# Fitting a two-helix minibinder to a plant DC-UbP domain

A histidine sits at one end of a valine-rich helical patch on the target, a DC-UbP/UBTD2 N-terminal domain-containing protein from flowering plants (Mesangiospermae). Acidic side chains line the patch, and a 65-residue minibinder was modelled against it. All structures and binding outcomes here came from computer prediction, not from measurement.

Target sequence: MGCVGSTPANKDAGGSSDGNHGTKKVRKPKAWKHPQPITMAQLRQMREEFWDTAPHYGGQKVIWDALRVASESEVSHAQVVVESAGIIVSNADLTLCYDERGAKYELPKYVLSEPTNLIRDS

Starting binder sequence: QKKKKKKGNSKYRLKLIRRRLKIFRKFMEIIEKYKKNPGEKSAKMFRKFSKVFRKVIKRWLKELQ

The binder's first helix lay along the target's H77, V80 and S84, while its second covered V62, D65, V69 and E72. Below, substituted residues belong to the binder and their contact partners to the target. Each design was built on and compared with the current lead, initially the starting sequence.

## I23T + R59E

I23 packed against E83 and S84, and R59 hydrogen-bonded to the backbone of A85. Predicted affinity fell sharply. T23 kept only S84, and E59 rested on V62 without the hydrogen bond. Lost packing and the loss of a donor may both have contributed.

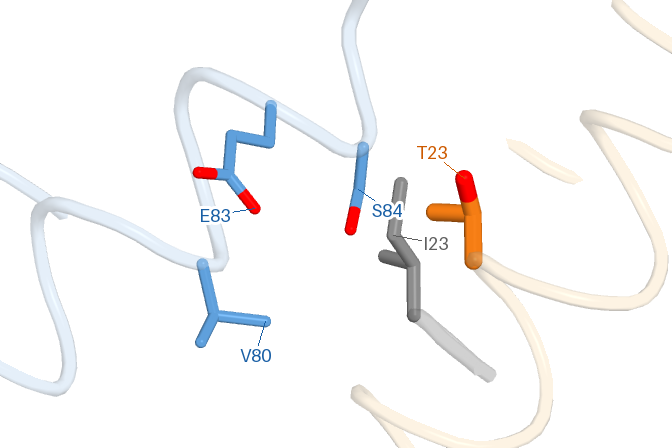
I23T beside V80, E83 and S84, with the old side chain gray, the new one orange and target residues blue. The close-ups each come from a single predicted structure, whose polar contacts are dashed; the text counts only contacts that most of the models share.

## M45Y + F49Y + R59I

M45 leaned on E72, F49 nestled among V69, S73, H77 and V81, and R59 bonded to A85. The combination was predicted to be highly deleterious. No reliable binding pose emerged; one possibility is that a tyrosine hydroxyl suited the largely nonpolar surroundings of position 49 poorly.

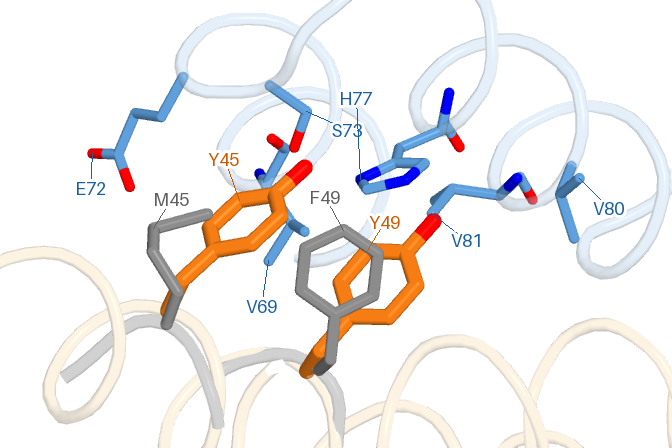
F49Y and M45Y overlaid on the earlier pose, near V69, E72, H77 and V81.

## R19E + I30N

R19 grazed D18 and N20, while I30 packed on H77 and V80. Predicted affinity was much lower, and the binder's placement became uncertain. Polar asparagine would probably cover V80 less well than isoleucine.

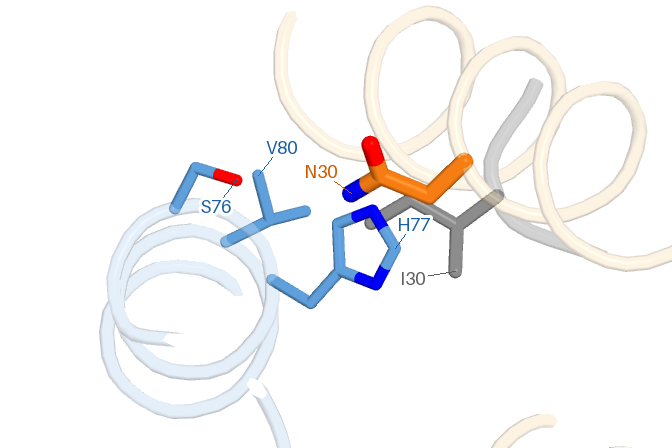
I30N overlaid on the earlier pose, beside S76, H77 and V80.

## R19Q + K22P + K26P

R19 brushed D18 and N20, K22 had no consistent partner, and K26 lay against V80. These substitutions were predicted to be very harmful, leaving no dependable pose. Proline lacks the backbone NH needed for helical hydrogen bonding, so the pair likely disrupted the first helix.

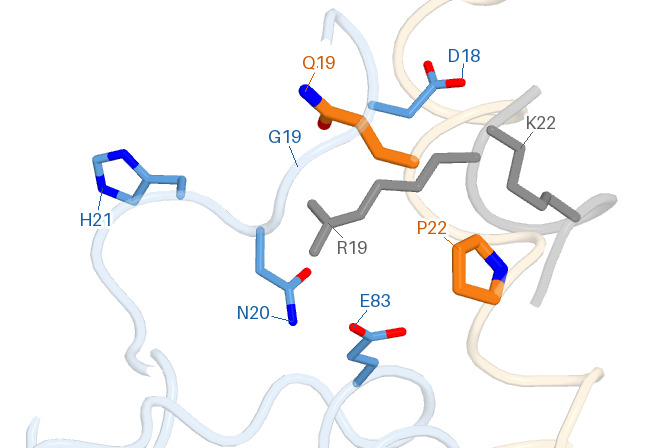
R19Q and K22P overlaid on the earlier pose, near D18, N20 and E83.

## F27Y + I30R + F49L

F27 contacted V80, V81 and S84, I30 met H77 and V80, and F49 reached from V69 to V81. Predicted affinity dropped steeply. The complex was too uncertain to interpret, though adding a hydroxyl and a charge while removing a ring plausibly spoiled the hydrophobic centre.

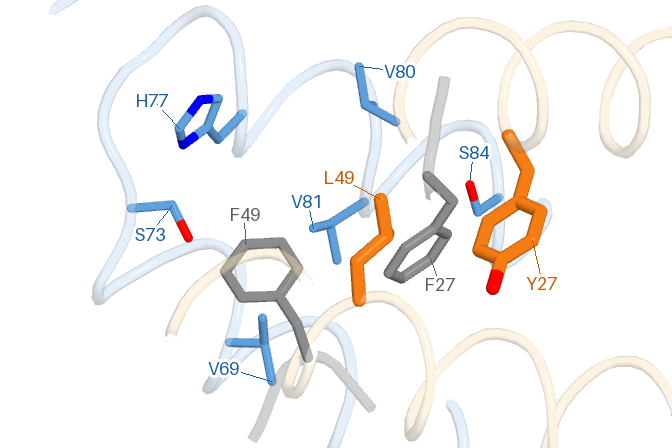
F49L and F27Y among V69, H77, V80, V81 and S84.

## M45E + V52A

M45 touched E72, and V52 sat on D65, A66 and V69. The pair was predicted to be strongly deleterious, with no convincing docked arrangement. Glutamate might have repelled E72, and alanine might have left a gap over V69.

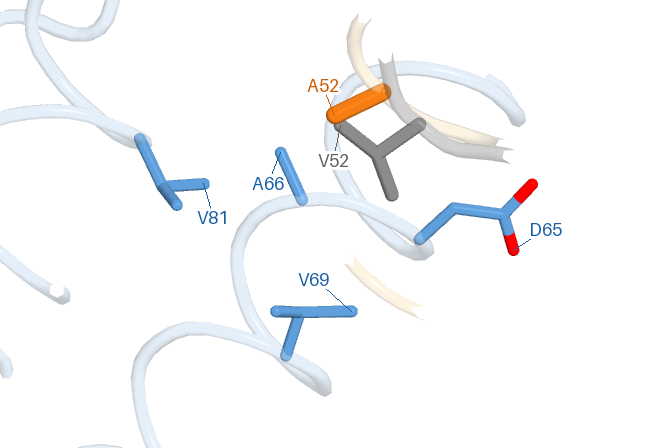
V52A overlaid on the earlier pose, facing D65, A66 and V69.

## K26R + K33R + R59A

K26 rested on V80, K33 formed a salt bridge with E74, and R59 bonded to A85. Predicted affinity decreased greatly, and the binder found no trustworthy position. Both arginines preserved charge, whereas alanine removed a hydrogen-bonding side chain, but the cause remained unclear.

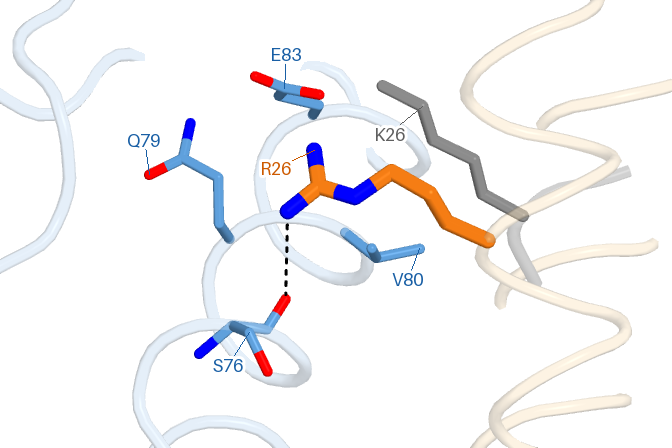
K26R near S76, Q79, V80 and E83.

## R19N + I30M + Y34N

R19 skimmed D18 and N20, I30 covered H77 and V80, and Y34 both packed on and hydrogen-bonded to H77. The result was a far lower predicted affinity and an unresolved pose. Asparagine was perhaps too short to replace tyrosine against the histidine.

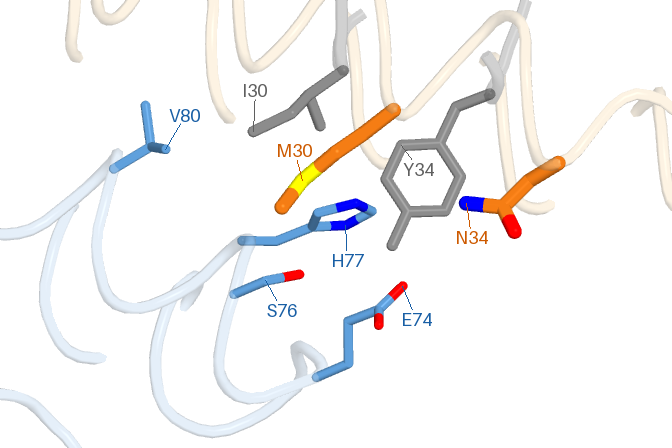
I30M and Y34N overlaid on the earlier pose, around H77 and V80.

## K33Y + V56I

K33 paired with E74, and V56 packed on S84 and A85. These substitutions were predicted to be beneficial, and both were carried forward in the current lead. Y33 traded the salt bridge for packing on H77, I56 kept valine's partners, and binder R59 gained contact with V62. Extra surface burial probably helped, although neither substitution was tested alone.

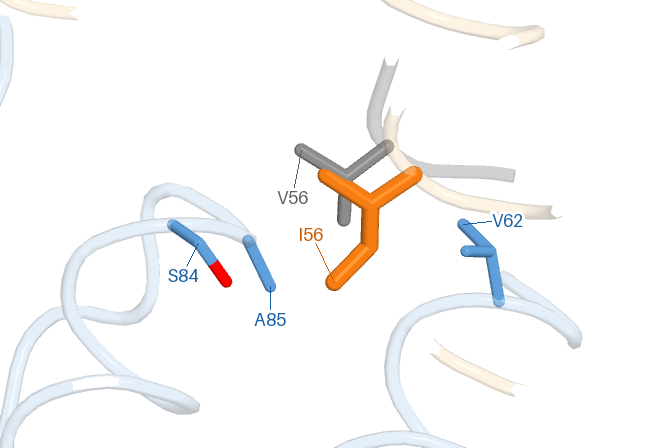
V56I beside V62, S84 and A85.

## K48I + I56V

K48 packed against E72 and formed a salt bridge with it, while I56 lay on S84 and A85. Predicted affinity was much lower than the current lead's. I48 touched V69, binder K44 took over the bridge, and V56 kept the same partners. These contacts did not explain so large a loss.

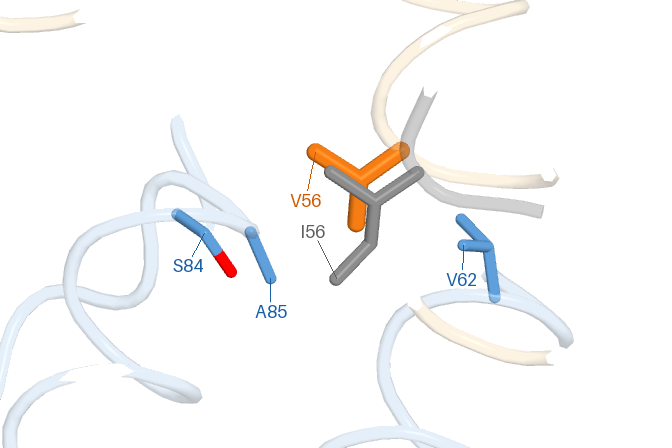
I56V next to V62, S84 and A85.

## K48Q + V52A

K48 engaged E72, and V52 covered D65, A66 and V69. Together the substitutions were predicted to be very harmful. Q48 only brushed V69 and E72, and A52 scarcely reached V69. This second setback involving alanine suggested that position 52 needed bulk.

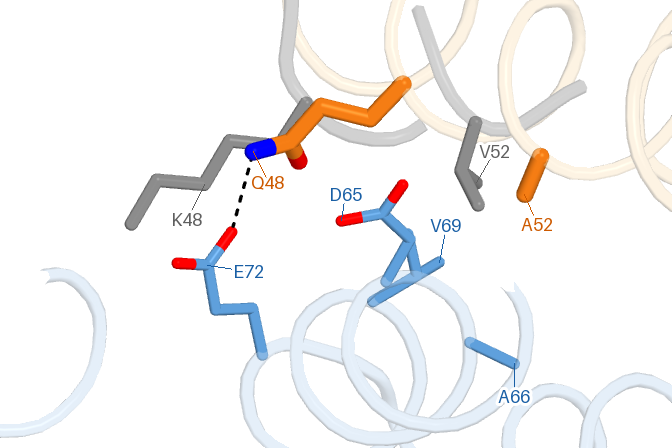
V52A and K48Q opposite D65, A66, V69 and E72.

## K26E + Y34T

K26 contacted V80, and Y34 held H77 through packing and a hydrogen bond. Predicted affinity declined steeply, and no credible pose remained. Threonine has a hydroxyl but lacks tyrosine's reach and ring, and glutamate may have been unwelcome near E83.

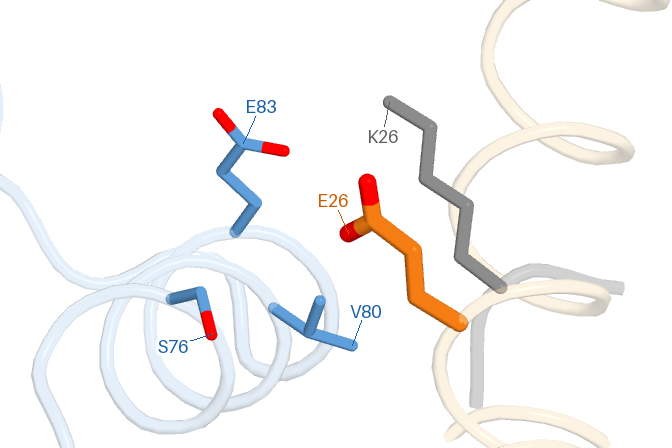
K26E near S76, V80 and E83.

## I30V + G39S + F49S

I30 packed on H77 and V80, G39 lay in a loop with no steady partner, and F49 sat among V69, S73, H77 and V81. This design's predicted affinity was far lower. The binder shifted: V30 retained only V80, S39 stayed unengaged, and S49 made just glancing contacts. Binder F27 also left V80 and V81, suggesting that the ring at 49 had helped seat the whole core.

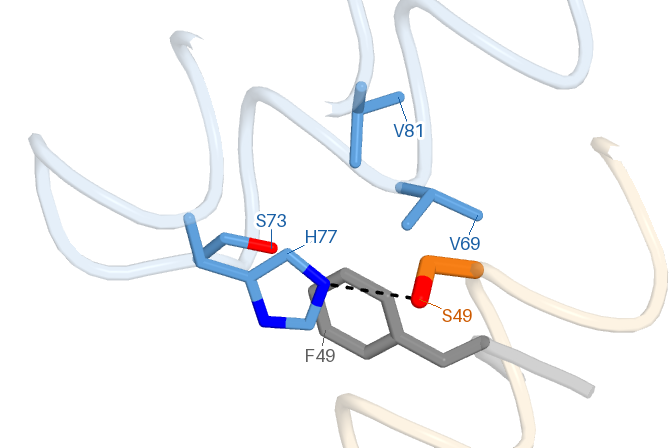
F49S facing V69, S73, H77 and V81.

## K26R + F27Y + I30N

K26, F27 and I30 all met V80, with F27 also reaching V81 and S84, and I30 reaching H77. The set was predicted to be severely deleterious and gave no reliable complex. Added polarity around the valines was a plausible cause.

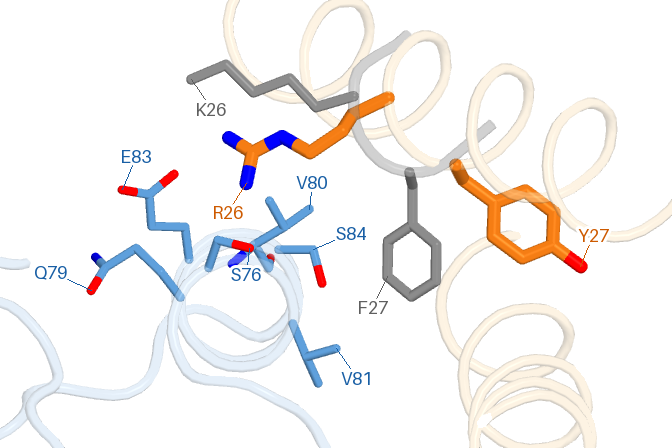
K26R and F27Y overlaid on the earlier pose, around V80, V81, E83 and S84.

## I30V + K44R

I30 lay on H77 and V80, while K44 had no regular partner. The pair was predicted to be neutral, so the current lead stayed. V30 kept both contacts and R44 remained free. Valine's apparent adequacy here pointed to F49S as the likelier problem in the earlier design containing I30V.

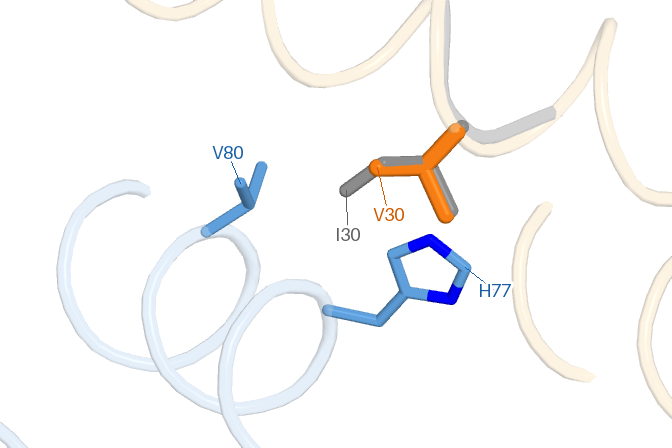
I30V beside H77 and V80, with the old binder overlaid on the new pose.

## K26R + Y34I + K48R

K26 touched V80, Y34 bonded to H77, and K48 paired with E72. Predicted affinity decreased markedly, with the pose left in doubt. Isoleucine could not hydrogen-bond to H77, but K26R had also appeared only in poorly performing designs, so blame could not be assigned.

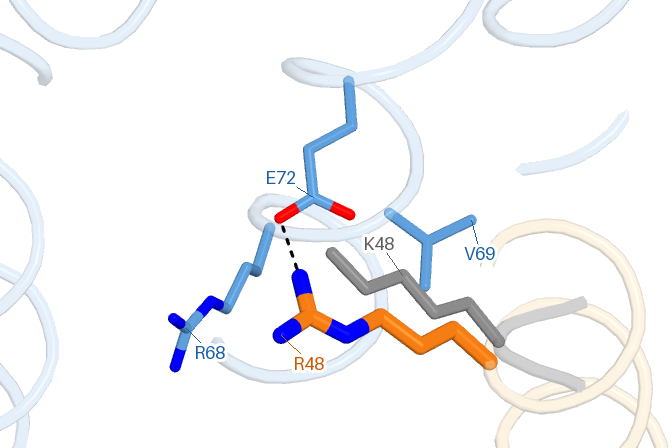
K48R near R68, V69 and E72.

## K48D + K55M

K48 formed a salt bridge with E72, and K55 formed one with D65 while lying near the like-charged K61. The substitutions were predicted to be harmless but brought no gain, and were not kept. D48 sat close to E72 despite their shared charge, binder K44 supplied a replacement bridge, and M55 packed on V62. Either both lysines were dispensable or gains offset losses.

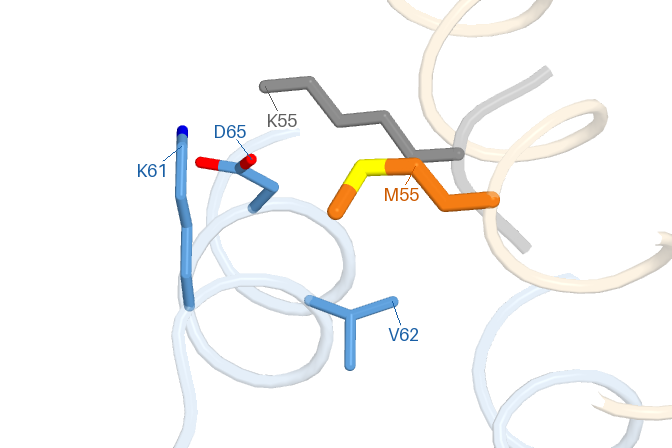
K55M beside K61, V62 and D65.

## F27Y + I56F

F27 packed on V80, V81 and S84, and I56 on S84 and A85. Predicted affinity was substantially lower. F56 spread onto V62, I63 and A66, yet Y27 barely met V80, and binder W60 lost its hydrogen bond to the S84 backbone. The bigger ring or the added hydroxyl may have prised the core apart.

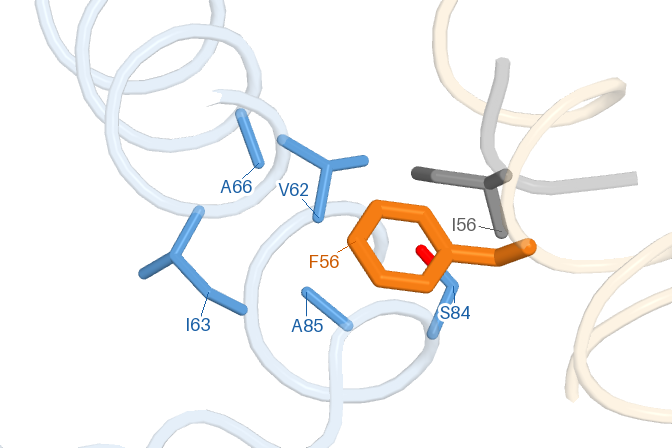
I56F among V62, I63, A66, S84 and A85.

## K26S + K48L + V52L

K26 rested on V80, K48 paired with E72, and V52 covered D65, A66 and V69. Predicted affinity increased, and this design became the current lead. S26 still touched V80, and L48 brushed V69 and E72 as binder K44 assumed the salt bridge. L52 kept valine's partners and extended to V81. Deeper filling would fit the alanine results, though the three substitutions could not be separated.

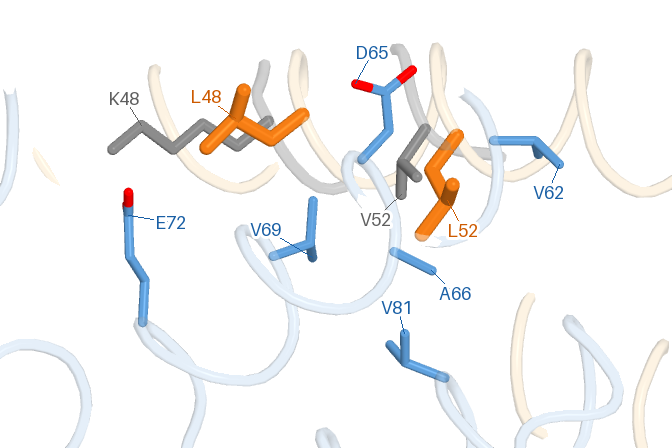
V52L and K48L against D65, A66, V69, E72 and V81.

## The final design

The best design overall carried K26S + K33Y + K48L + V52L + V56I. Its predicted affinity was far higher than the starting binder's, and its interface was modelled with confidence.

Final binder sequence: QKKKKKKGNSKYRLKLIRRRLKIFRSFMEIIEYYKKNPGEKSAKMFRLFSKLFRKIIKRWLKELQ

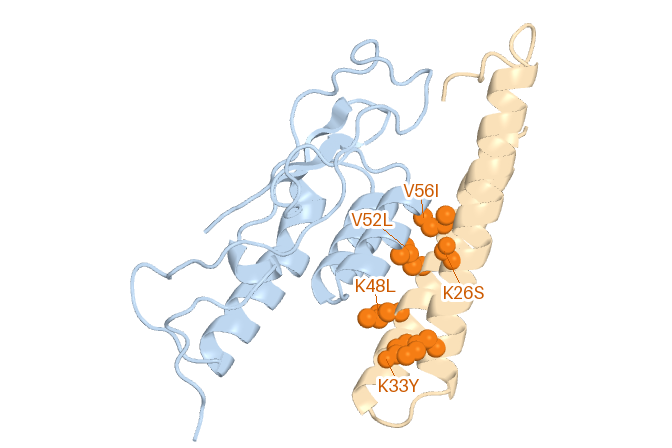
The final complex, with the target pale blue, the binder pale orange and the substituted side chains as orange spheres.

## What this target wants from a binder

The predictions favored a hydrophobic core over the target's V69, V80 and V81: phenylalanine at binder positions 27 and 49, isoleucine or valine at 30, and leucine at 52. Around the target's H77, they favored tyrosines at 33 and 34, the latter providing a hydrogen bond. Near the target's S84 and A85, the best design used I23, I56 and W60, with R59 bonding to the target's Q60 nearby.

Charge at the rim appeared more negotiable. Binder K44 could pair with the target's E72 in place of K48, methionine was tolerated at 55 alongside K48D, and serine served at 26.

The predictions argued against hydroxyls or other polar groups at 27, 30 and 49, alanine at 52, replacement of Y34, and prolines in the first helix. Phenylalanine at 56 and arginine at 26 were also suspect. Because every design combined substitutions, each of these preferences remained an inference.